# A minibinder against a Kyanoviridae glutaredoxin

The binder covers a mostly helical face of a glutaredoxin from Kyanoviridae, along with neighbouring loops and the tail of the chain. This surface mixes hydrophobic patches with charged and polar side chains. All structures here are computed, and every verdict on binding is a prediction rather than a measurement.

Target sequence: MQNNMDIVMYSIPGCKYCLHAKELFRRAKVDYEHYVVGKDLTKTDLLEKYPLAHGYPYIVIDGEPIVGGLVETAKLFVQKGLVSSKS

Starting binder, 81 residues: MNEELEELYELAMQYLEEGDFEAFEKYFKLFLRLYLKNPSEEAQELFYEVIEKYYELMSEEQQEEFTEFIIEFMIEELEND

Folding the sequences together gives this model.
Amino acid sequence: MQNNMDIVMYSIPGCKYCLHAKELFRRAKVDYEHYVVGKDLTKTDLLEKYPLAHGYPYIVIDGEPIVGGLVETAKLFVQKGLVSSKS
Amino acid sequence: MNEELEELYELAMQYLEEGDFEAFEKYFKLFLRLYLKNPSEEAQELFYEVIEKYYELMSEEQQEEFTEFIIEFMIEELEND
Repeated sequence: MQNNMDIVMYSIPGCKYCLHAKELFRRAKVDYEHYVVGKDLTKTDLLEKYPLAHGYPYIVIDGEPIVGGLVETAKLFVQKGLVSSKS
Repeated sequence: MNEELEELYELAMQYLEEGDFEAFEKYFKLFLRLYLKNPSEEAQELFYEVIEKYYELMSEEQQEEFTEFIIEFMIEELEND
């Protein structure tokens, strides 16, 4: 198995909180797909795929929505050794 | 909702509005530690309100430094769990 994760982030235009997710991904040196609701897809399109989606950034890894968003994603990355303090 | 978390949020916001950034950083770090141990949607909303206020008051360069600080602090705290 290759050690790649399929990371998808859904945001809205002007999402300041999504900057934190981008910084986390940059530190982990992971690739991700970024889609902007209202530009790349509609909110209805998002809800058809993920009916419980709310809050941005909405992060999905390997097809599984990350409940807890940014914090749970950071925990996962620390557990996997993808990020460390003072890297 | 954790009352201590709300108190730390209010203190951080008060000092941020007063421009006492040393006191703001002190209480925001305490807020973050508590938030990271027991994250909830309600606590996340308070966290986002602090972020939004900080960004309203600060230059683009200061906003970038703050983002890096938050992520670094979060990683450090999560490593010590």

The binder lays helices 3 and 4 across this surface, with helix 2 reaching target Val71. Each variant carries changes to the binder and is compared with the template, the best design up to that point.

## p.Glu25Gln/p.Val50Ala/p.Thr67Ile

With p.Glu25Gln/p.Val50Ala/p.Thr67Ile, the modelled interface holds about level, and the template stays. Binder positions 25 and 50 make no steady target contact before or after. In helix 4, Ile67 rests against target Leu19, His20 and Glu23, as threonine does. Some contacts elsewhere disappear, including binder Glu41's hydrogen bond to target His54.

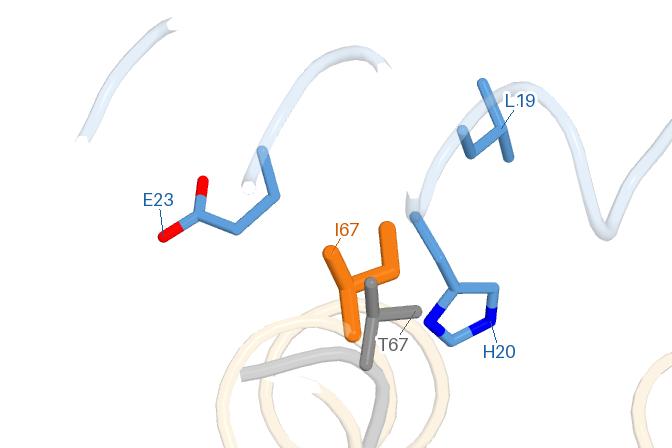
p.Thr67Ile beside target Leu19, His20 and Glu23, with the old side chain gray, the new one orange and target residues blue. Here and below, any dashes link polar atoms that lie close in one sampled model; the text follows the consensus of the predictions, so the two can differ.

## p.Tyr55Trp/p.Ile71Leu/p.Ile75Gln

The modelled interface deteriorates sharply with p.Tyr55Trp/p.Ile71Leu/p.Ile75Gln, and no reliable binding arrangement emerges. In the template, binder Tyr55 lies against target Lys16, Ile71 against target His20, Glu23 and Leu24, and Ile75 against target Val83 and Ser84. Added bulk, altered branching or new polarity could each disturb this packing.

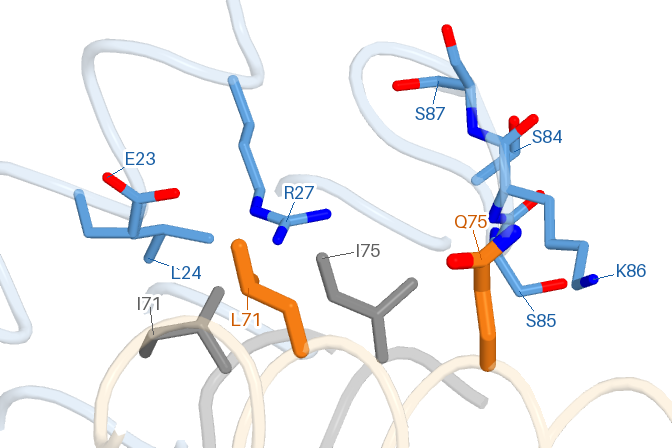
p.Ile71Leu/p.Ile75Gln overlaid on the template's pose, near target Glu23, Leu24, Arg27, Ser84 and Ser85.

## p.Glu68Asp/p.Ile71Asp

Under p.Glu68Asp/p.Ile71Asp, the modelled interface deteriorates. Binder Asp68 gains a salt bridge to target Arg27 but remains near the like charge of target Glu23. Binder Asp71 hydrogen-bonds to target His20 and the Leu24 backbone, yet no longer packs against Leu24. Placing an acid in this hydrophobic contact plausibly costs more than the new bonds return.

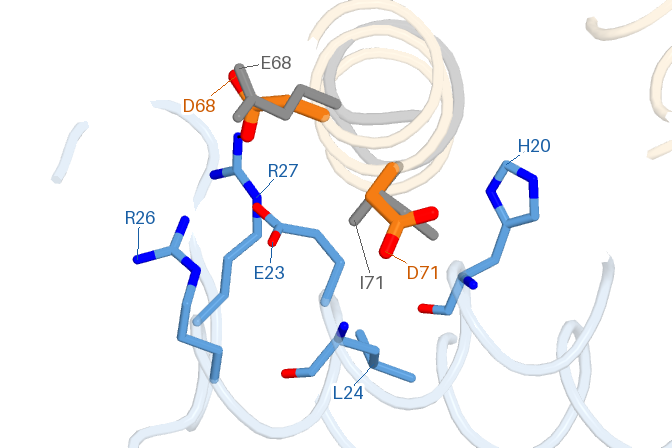
p.Glu68Asp/p.Ile71Asp with target His20, Glu23, Leu24, Arg26 and Arg27.

## p.Glu52Phe/p.Ile71Leu

The pair p.Glu52Phe/p.Ile71Leu also makes the modelled interface deteriorate. In helix 3, Phe52 reaches target Tyr17, where glutamate has no steady contact. Binder Leu71 keeps target Glu23 and Leu24 but loses His20, and binder Met74 leaves target Ala74. Isoleucine's shape may fit better, though the changes are not separated.

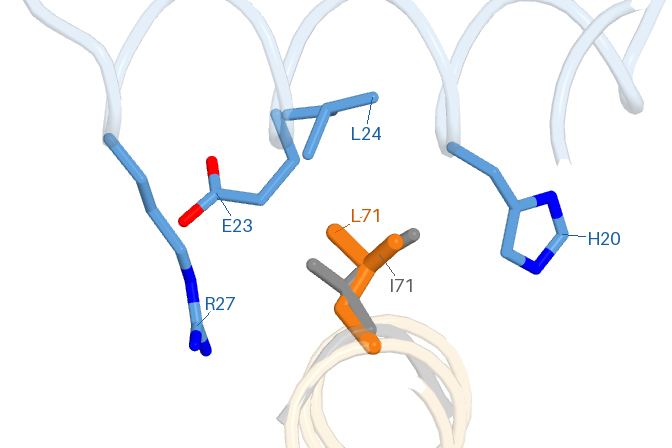
p.Ile71Leu among target His20, Glu23, Leu24 and Arg27.

## p.Tyr48Phe/p.Thr67Ile

With p.Tyr48Phe/p.Thr67Ile, the modelled interface improves, and this variant becomes the template. In helix 3, Phe48 sheds a hydroxyl and still meets target Tyr17. Binder Ile67 keeps threonine's neighbours, and binder Pro39 now touches target Val71. Greater hydrophobicity may help, but Ile67 brings no net gain in the first variant, so neither change earns sole credit.

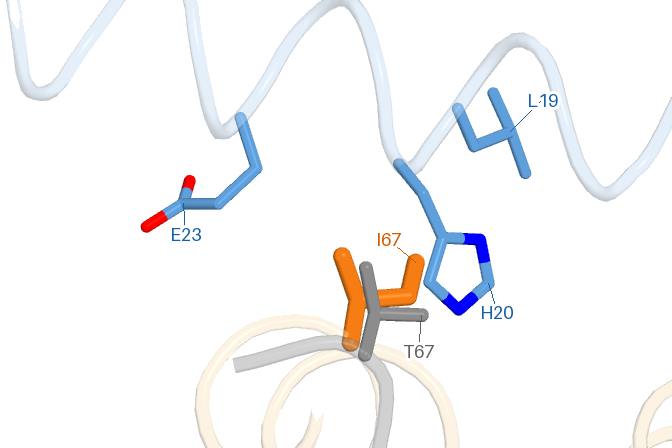
p.Thr67Ile against target Leu19, His20 and Glu23.

## p.Ile51Leu/p.Ile70Phe/p.Leu78Pro

After p.Ile51Leu/p.Ile70Phe/p.Leu78Pro, the modelled interface deteriorates severely, and the binder cannot be placed with confidence. The template's Ile51 and Ile70 both touch target His20, where a phenylalanine might cause crowding. Proline, which tends to break helices, may distort the end of helix 4, where Leu78 covers target Ala74 and Lys75.

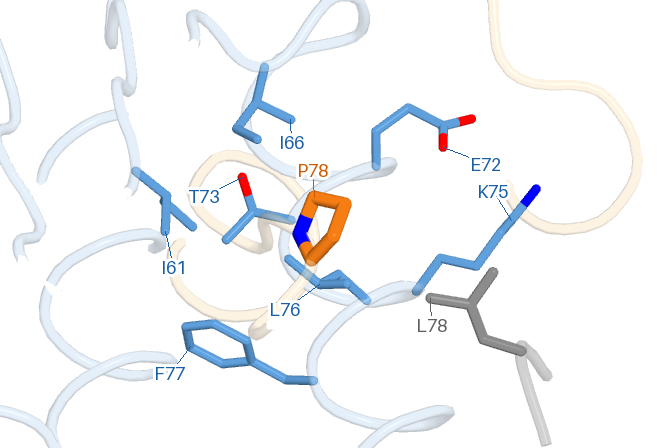
p.Leu78Pro superimposed on the template's pose, with target residues including Glu72, Thr73, Lys75 and Leu76.

## p.Phe48Tyr/p.Ile70Leu/p.Glu72Ala

The modelled interface deteriorates with p.Phe48Tyr/p.Ile70Leu/p.Glu72Ala. Binder Tyr48 and Leu70 retain their respective target partners, Tyr17 and His20. Binder Ala72, however, only grazes target Arg27, with which glutamate forms a salt bridge. That loss may contribute, as may binder Pro39's departure from target Val71.

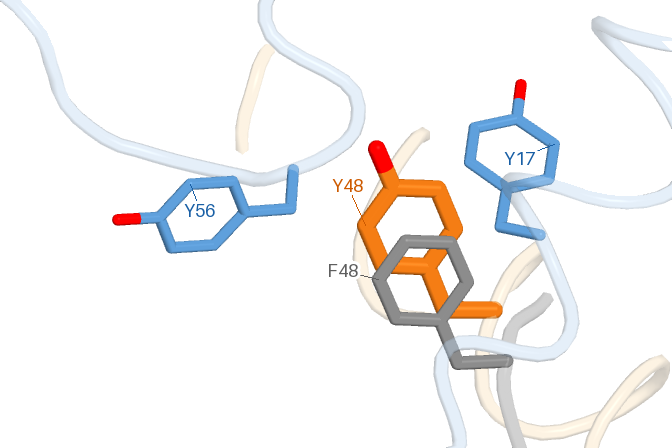
p.Phe48Tyr beside target Tyr17 and Tyr56.

## p.Glu52Gln/p.Tyr55Arg/p.Ile67Phe

With p.Glu52Gln/p.Tyr55Arg/p.Ile67Phe, the modelled interface deteriorates greatly, leaving no dependable pose. The template's Glu52 and Tyr55 both meet target Lys16, and Tyr55 hydrogen-bonds to target His20. Removing an acid and adding arginine near that lysine could create repulsion, while binder Phe67 may be too bulky beside target Leu19.

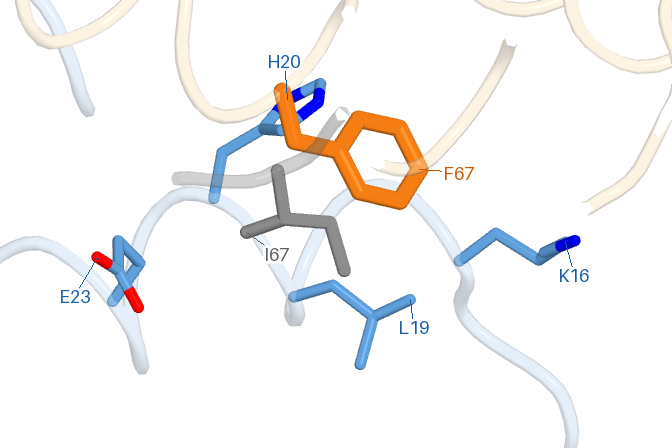
p.Ile67Phe with target Lys16, Leu19, His20 and Glu23.

## p.Ile51Val/p.Ile70Ala

The two truncations p.Ile51Val/p.Ile70Ala make the modelled interface deteriorate markedly. Binder Val51 keeps target His20 but loses Tyr17, and binder Ala70 scarcely reaches His20, which isoleucine contacts firmly. Shrinking both side chains together probably leaves that histidine poorly enclosed.

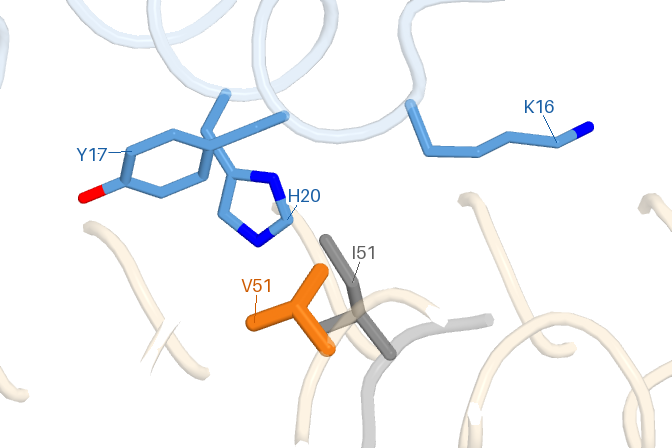
p.Ile51Val near target Lys16, Tyr17 and His20.

## p.Phe48Lys/p.Tyr55His/p.Asp81Gln

The modelled interface improves with p.Phe48Lys/p.Tyr55His/p.Asp81Gln, and all three changes enter the template. Binder Lys48 still lies along target Tyr17 and adds a hydrogen bond to the backbone of target Tyr56; lysine's long chain and polar tip may suit this double role. Binder His55 preserves tyrosine's contact with target Lys16 and its hydrogen bond to His20. The binder's last residue only brushes target Lys75 in either form.

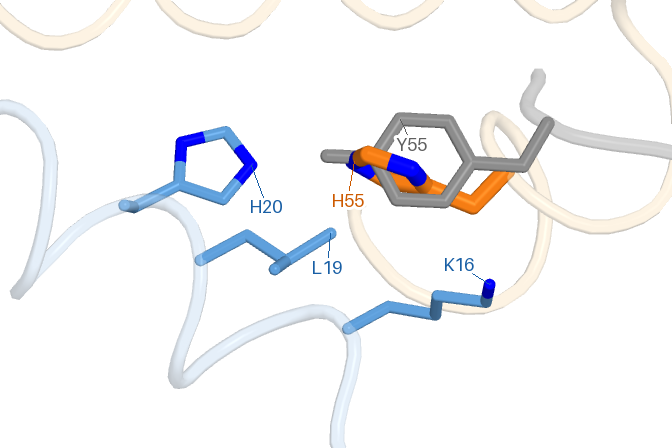
p.Tyr55His beside target Lys16, Leu19 and His20.

## p.Leu78Ile/p.Gln81Tyr

Given p.Leu78Ile/p.Gln81Tyr, the modelled interface deteriorates. Binder Ile78 adds target Val78 to leucine's partners, Ala74 and Lys75, while binder Tyr81 finds no steady contact. Binder Met74 loses target Ala74, and binder Leu36 gains a backbone hydrogen bond to target Lys75. These mixed shifts do not clearly explain the decline.

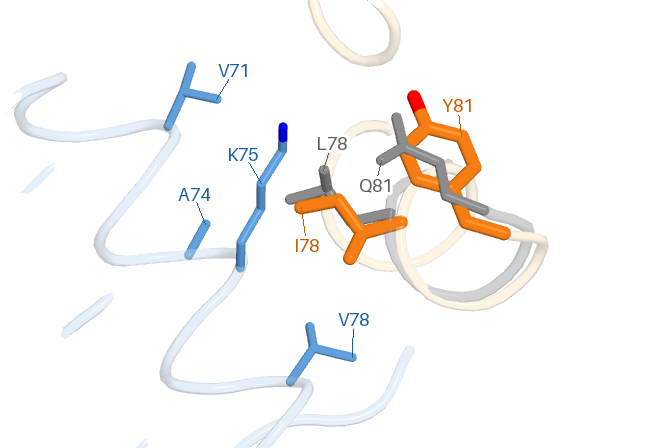
p.Leu78Ile/p.Gln81Tyr with target Val71, Ala74, Lys75 and Val78.

## p.Leu36Tyr/p.Phe66Glu/p.Leu78Ala

For p.Leu36Tyr/p.Phe66Glu/p.Leu78Ala, the modelled interface deteriorates steeply. Binder Tyr36 reaches target Lys75 as well as Val71, and binder Glu66 adds a hydrogen bond to target His20, which phenylalanine simply leans on. However, binder Ala78 trades target Ala74 for Val78, binder Met74 also leaves Ala74, and binder Ile51 leaves target Tyr17. Lost hydrophobic packing likely outweighs the additions.

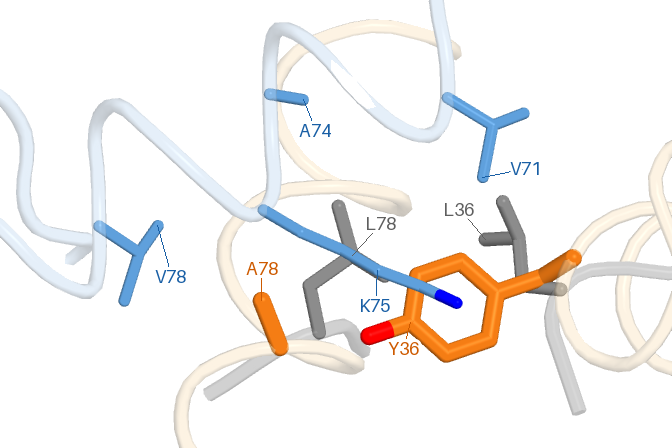
p.Leu36Tyr/p.Leu78Ala around target Val71, Ala74, Lys75 and Val78.

## p.Leu36Asn/p.Glu79Gln

With p.Leu36Asn/p.Glu79Gln, the modelled interface deteriorates drastically, and the binder's position becomes uncertain. The template's Leu36 covers target Val71, while its Glu79 hydrogen-bonds to target Ser84 and Ser85. Asparagine is a poor hydrophobic partner and glutamine a weaker hydrogen-bond acceptor, so either could be responsible.

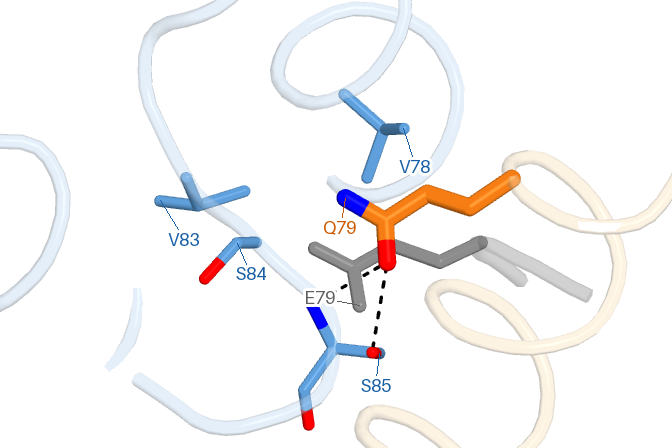
p.Glu79Gln near target Val78, Val83, Ser84 and Ser85.

## p.Tyr35Val/p.Ile70Thr/p.Glu72Asp

The set p.Tyr35Val/p.Ile70Thr/p.Glu72Asp improves the modelled interface and is carried forward. Binder Asp72 forms a salt bridge with target Arg27, which glutamate hardly touches in the preceding template, and binder Thr70 maintains contact with target His20. Binder Val35 gives up tyrosine's contact with target Val71, but binder Pro39 and Gln44 move onto it. Binder Glu68 also escapes the like charge of target Glu23. Better charge pairing and repacking may both contribute.

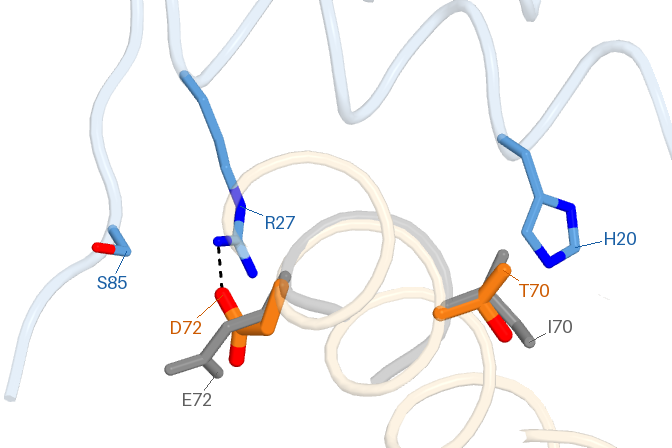
p.Ile70Thr/p.Glu72Asp with target His20, Arg27 and Ser85.

## p.Ile51Val/p.Glu64Lys

The modelled interface is essentially unchanged by p.Ile51Val/p.Glu64Lys, so the template stands. This time binder Val51 keeps both target Tyr17 and His20, and position 64 has no steady contact with either charge. The earlier decline with valine may therefore owe more to Ala70 or to the combination, although the templates differ.

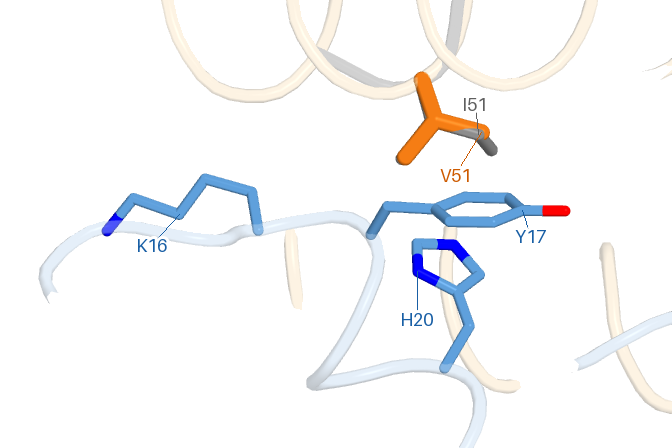
p.Ile51Val alongside target Lys16, Tyr17 and His20.

## p.Leu36Lys/p.Ile51Thr/p.Glu68Asp

Under p.Leu36Lys/p.Ile51Thr/p.Glu68Asp, the modelled interface deteriorates heavily. Binder Lys36 all but loses leucine's contact with target Val71, and Thr51 brings a hydroxyl against target Tyr17 and His20. Binder Asp68 gains a salt bridge to target Arg27 but sits near Glu23, and binder Ile71 loses target Leu24. Weaker hydrophobic packing and charge repulsion are plausible causes.

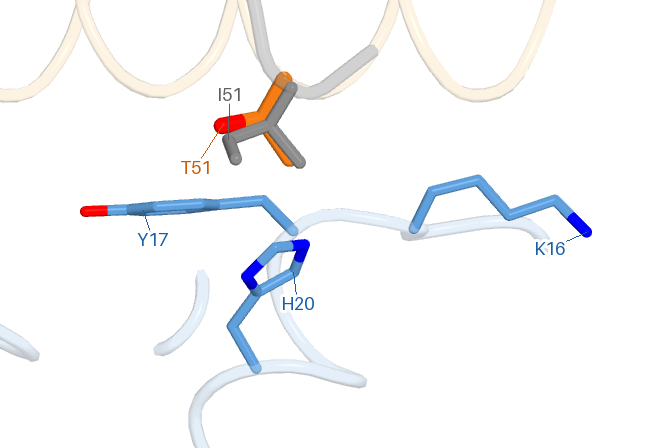
p.Ile51Thr beside target Lys16, Tyr17 and His20.

## The resulting design

The best design carries p.Tyr35Val/p.Tyr48Lys/p.Tyr55His/p.Thr67Ile/p.Ile70Thr/p.Glu72Asp/p.Asp81Gln. Its modelled interface is confidently placed and greatly improved over the start.

Final sequence: MNEELEELYELAMQYLEEGDFEAFEKYFKLFLRLVLKNPSEEAQELFKEVIEKYHELMSEEQQEEFIEFTIDFMIEELENQ

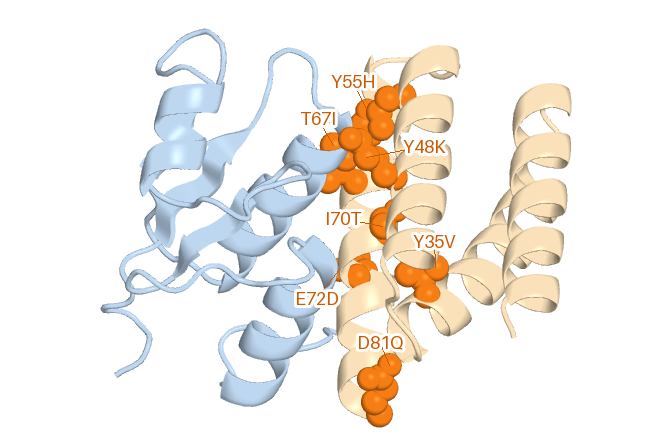
The final complex, with the target pale blue, the binder pale orange and side chains differing from the start as orange spheres.

## What the target wants

The predictions favor hydrophobic binder side chains at the main packing sites, though no variant isolates a single change. Ile51 (or valine), Ile67 and Ile71 cover the target helix bearing Tyr17, His20 and Leu24. Leu36 meets target Val71, Ile75 meets target Val83, and Leu78 meets target Ala74 and Lys75.

Around these, the models favor polar residues with suitable partners: binder Lys48 along target Tyr17, Glu52 and His55 by target Lys16, Thr70 on target His20, Asp72 opposite target Arg27, and Glu79 bonded to target Ser85.

The predictions argue against polar replacements at binder positions 36, 71 and 75, leucine at 71, phenylalanine at 67 or 70, alanine at 70 or 78, and proline in helix 4. Arginine near target Lys16 and Asp68 near target Glu23 also appear only in poorer variants. Extra hydrogen bonds and salt bridges do not appear to compensate for lost hydrophobic packing.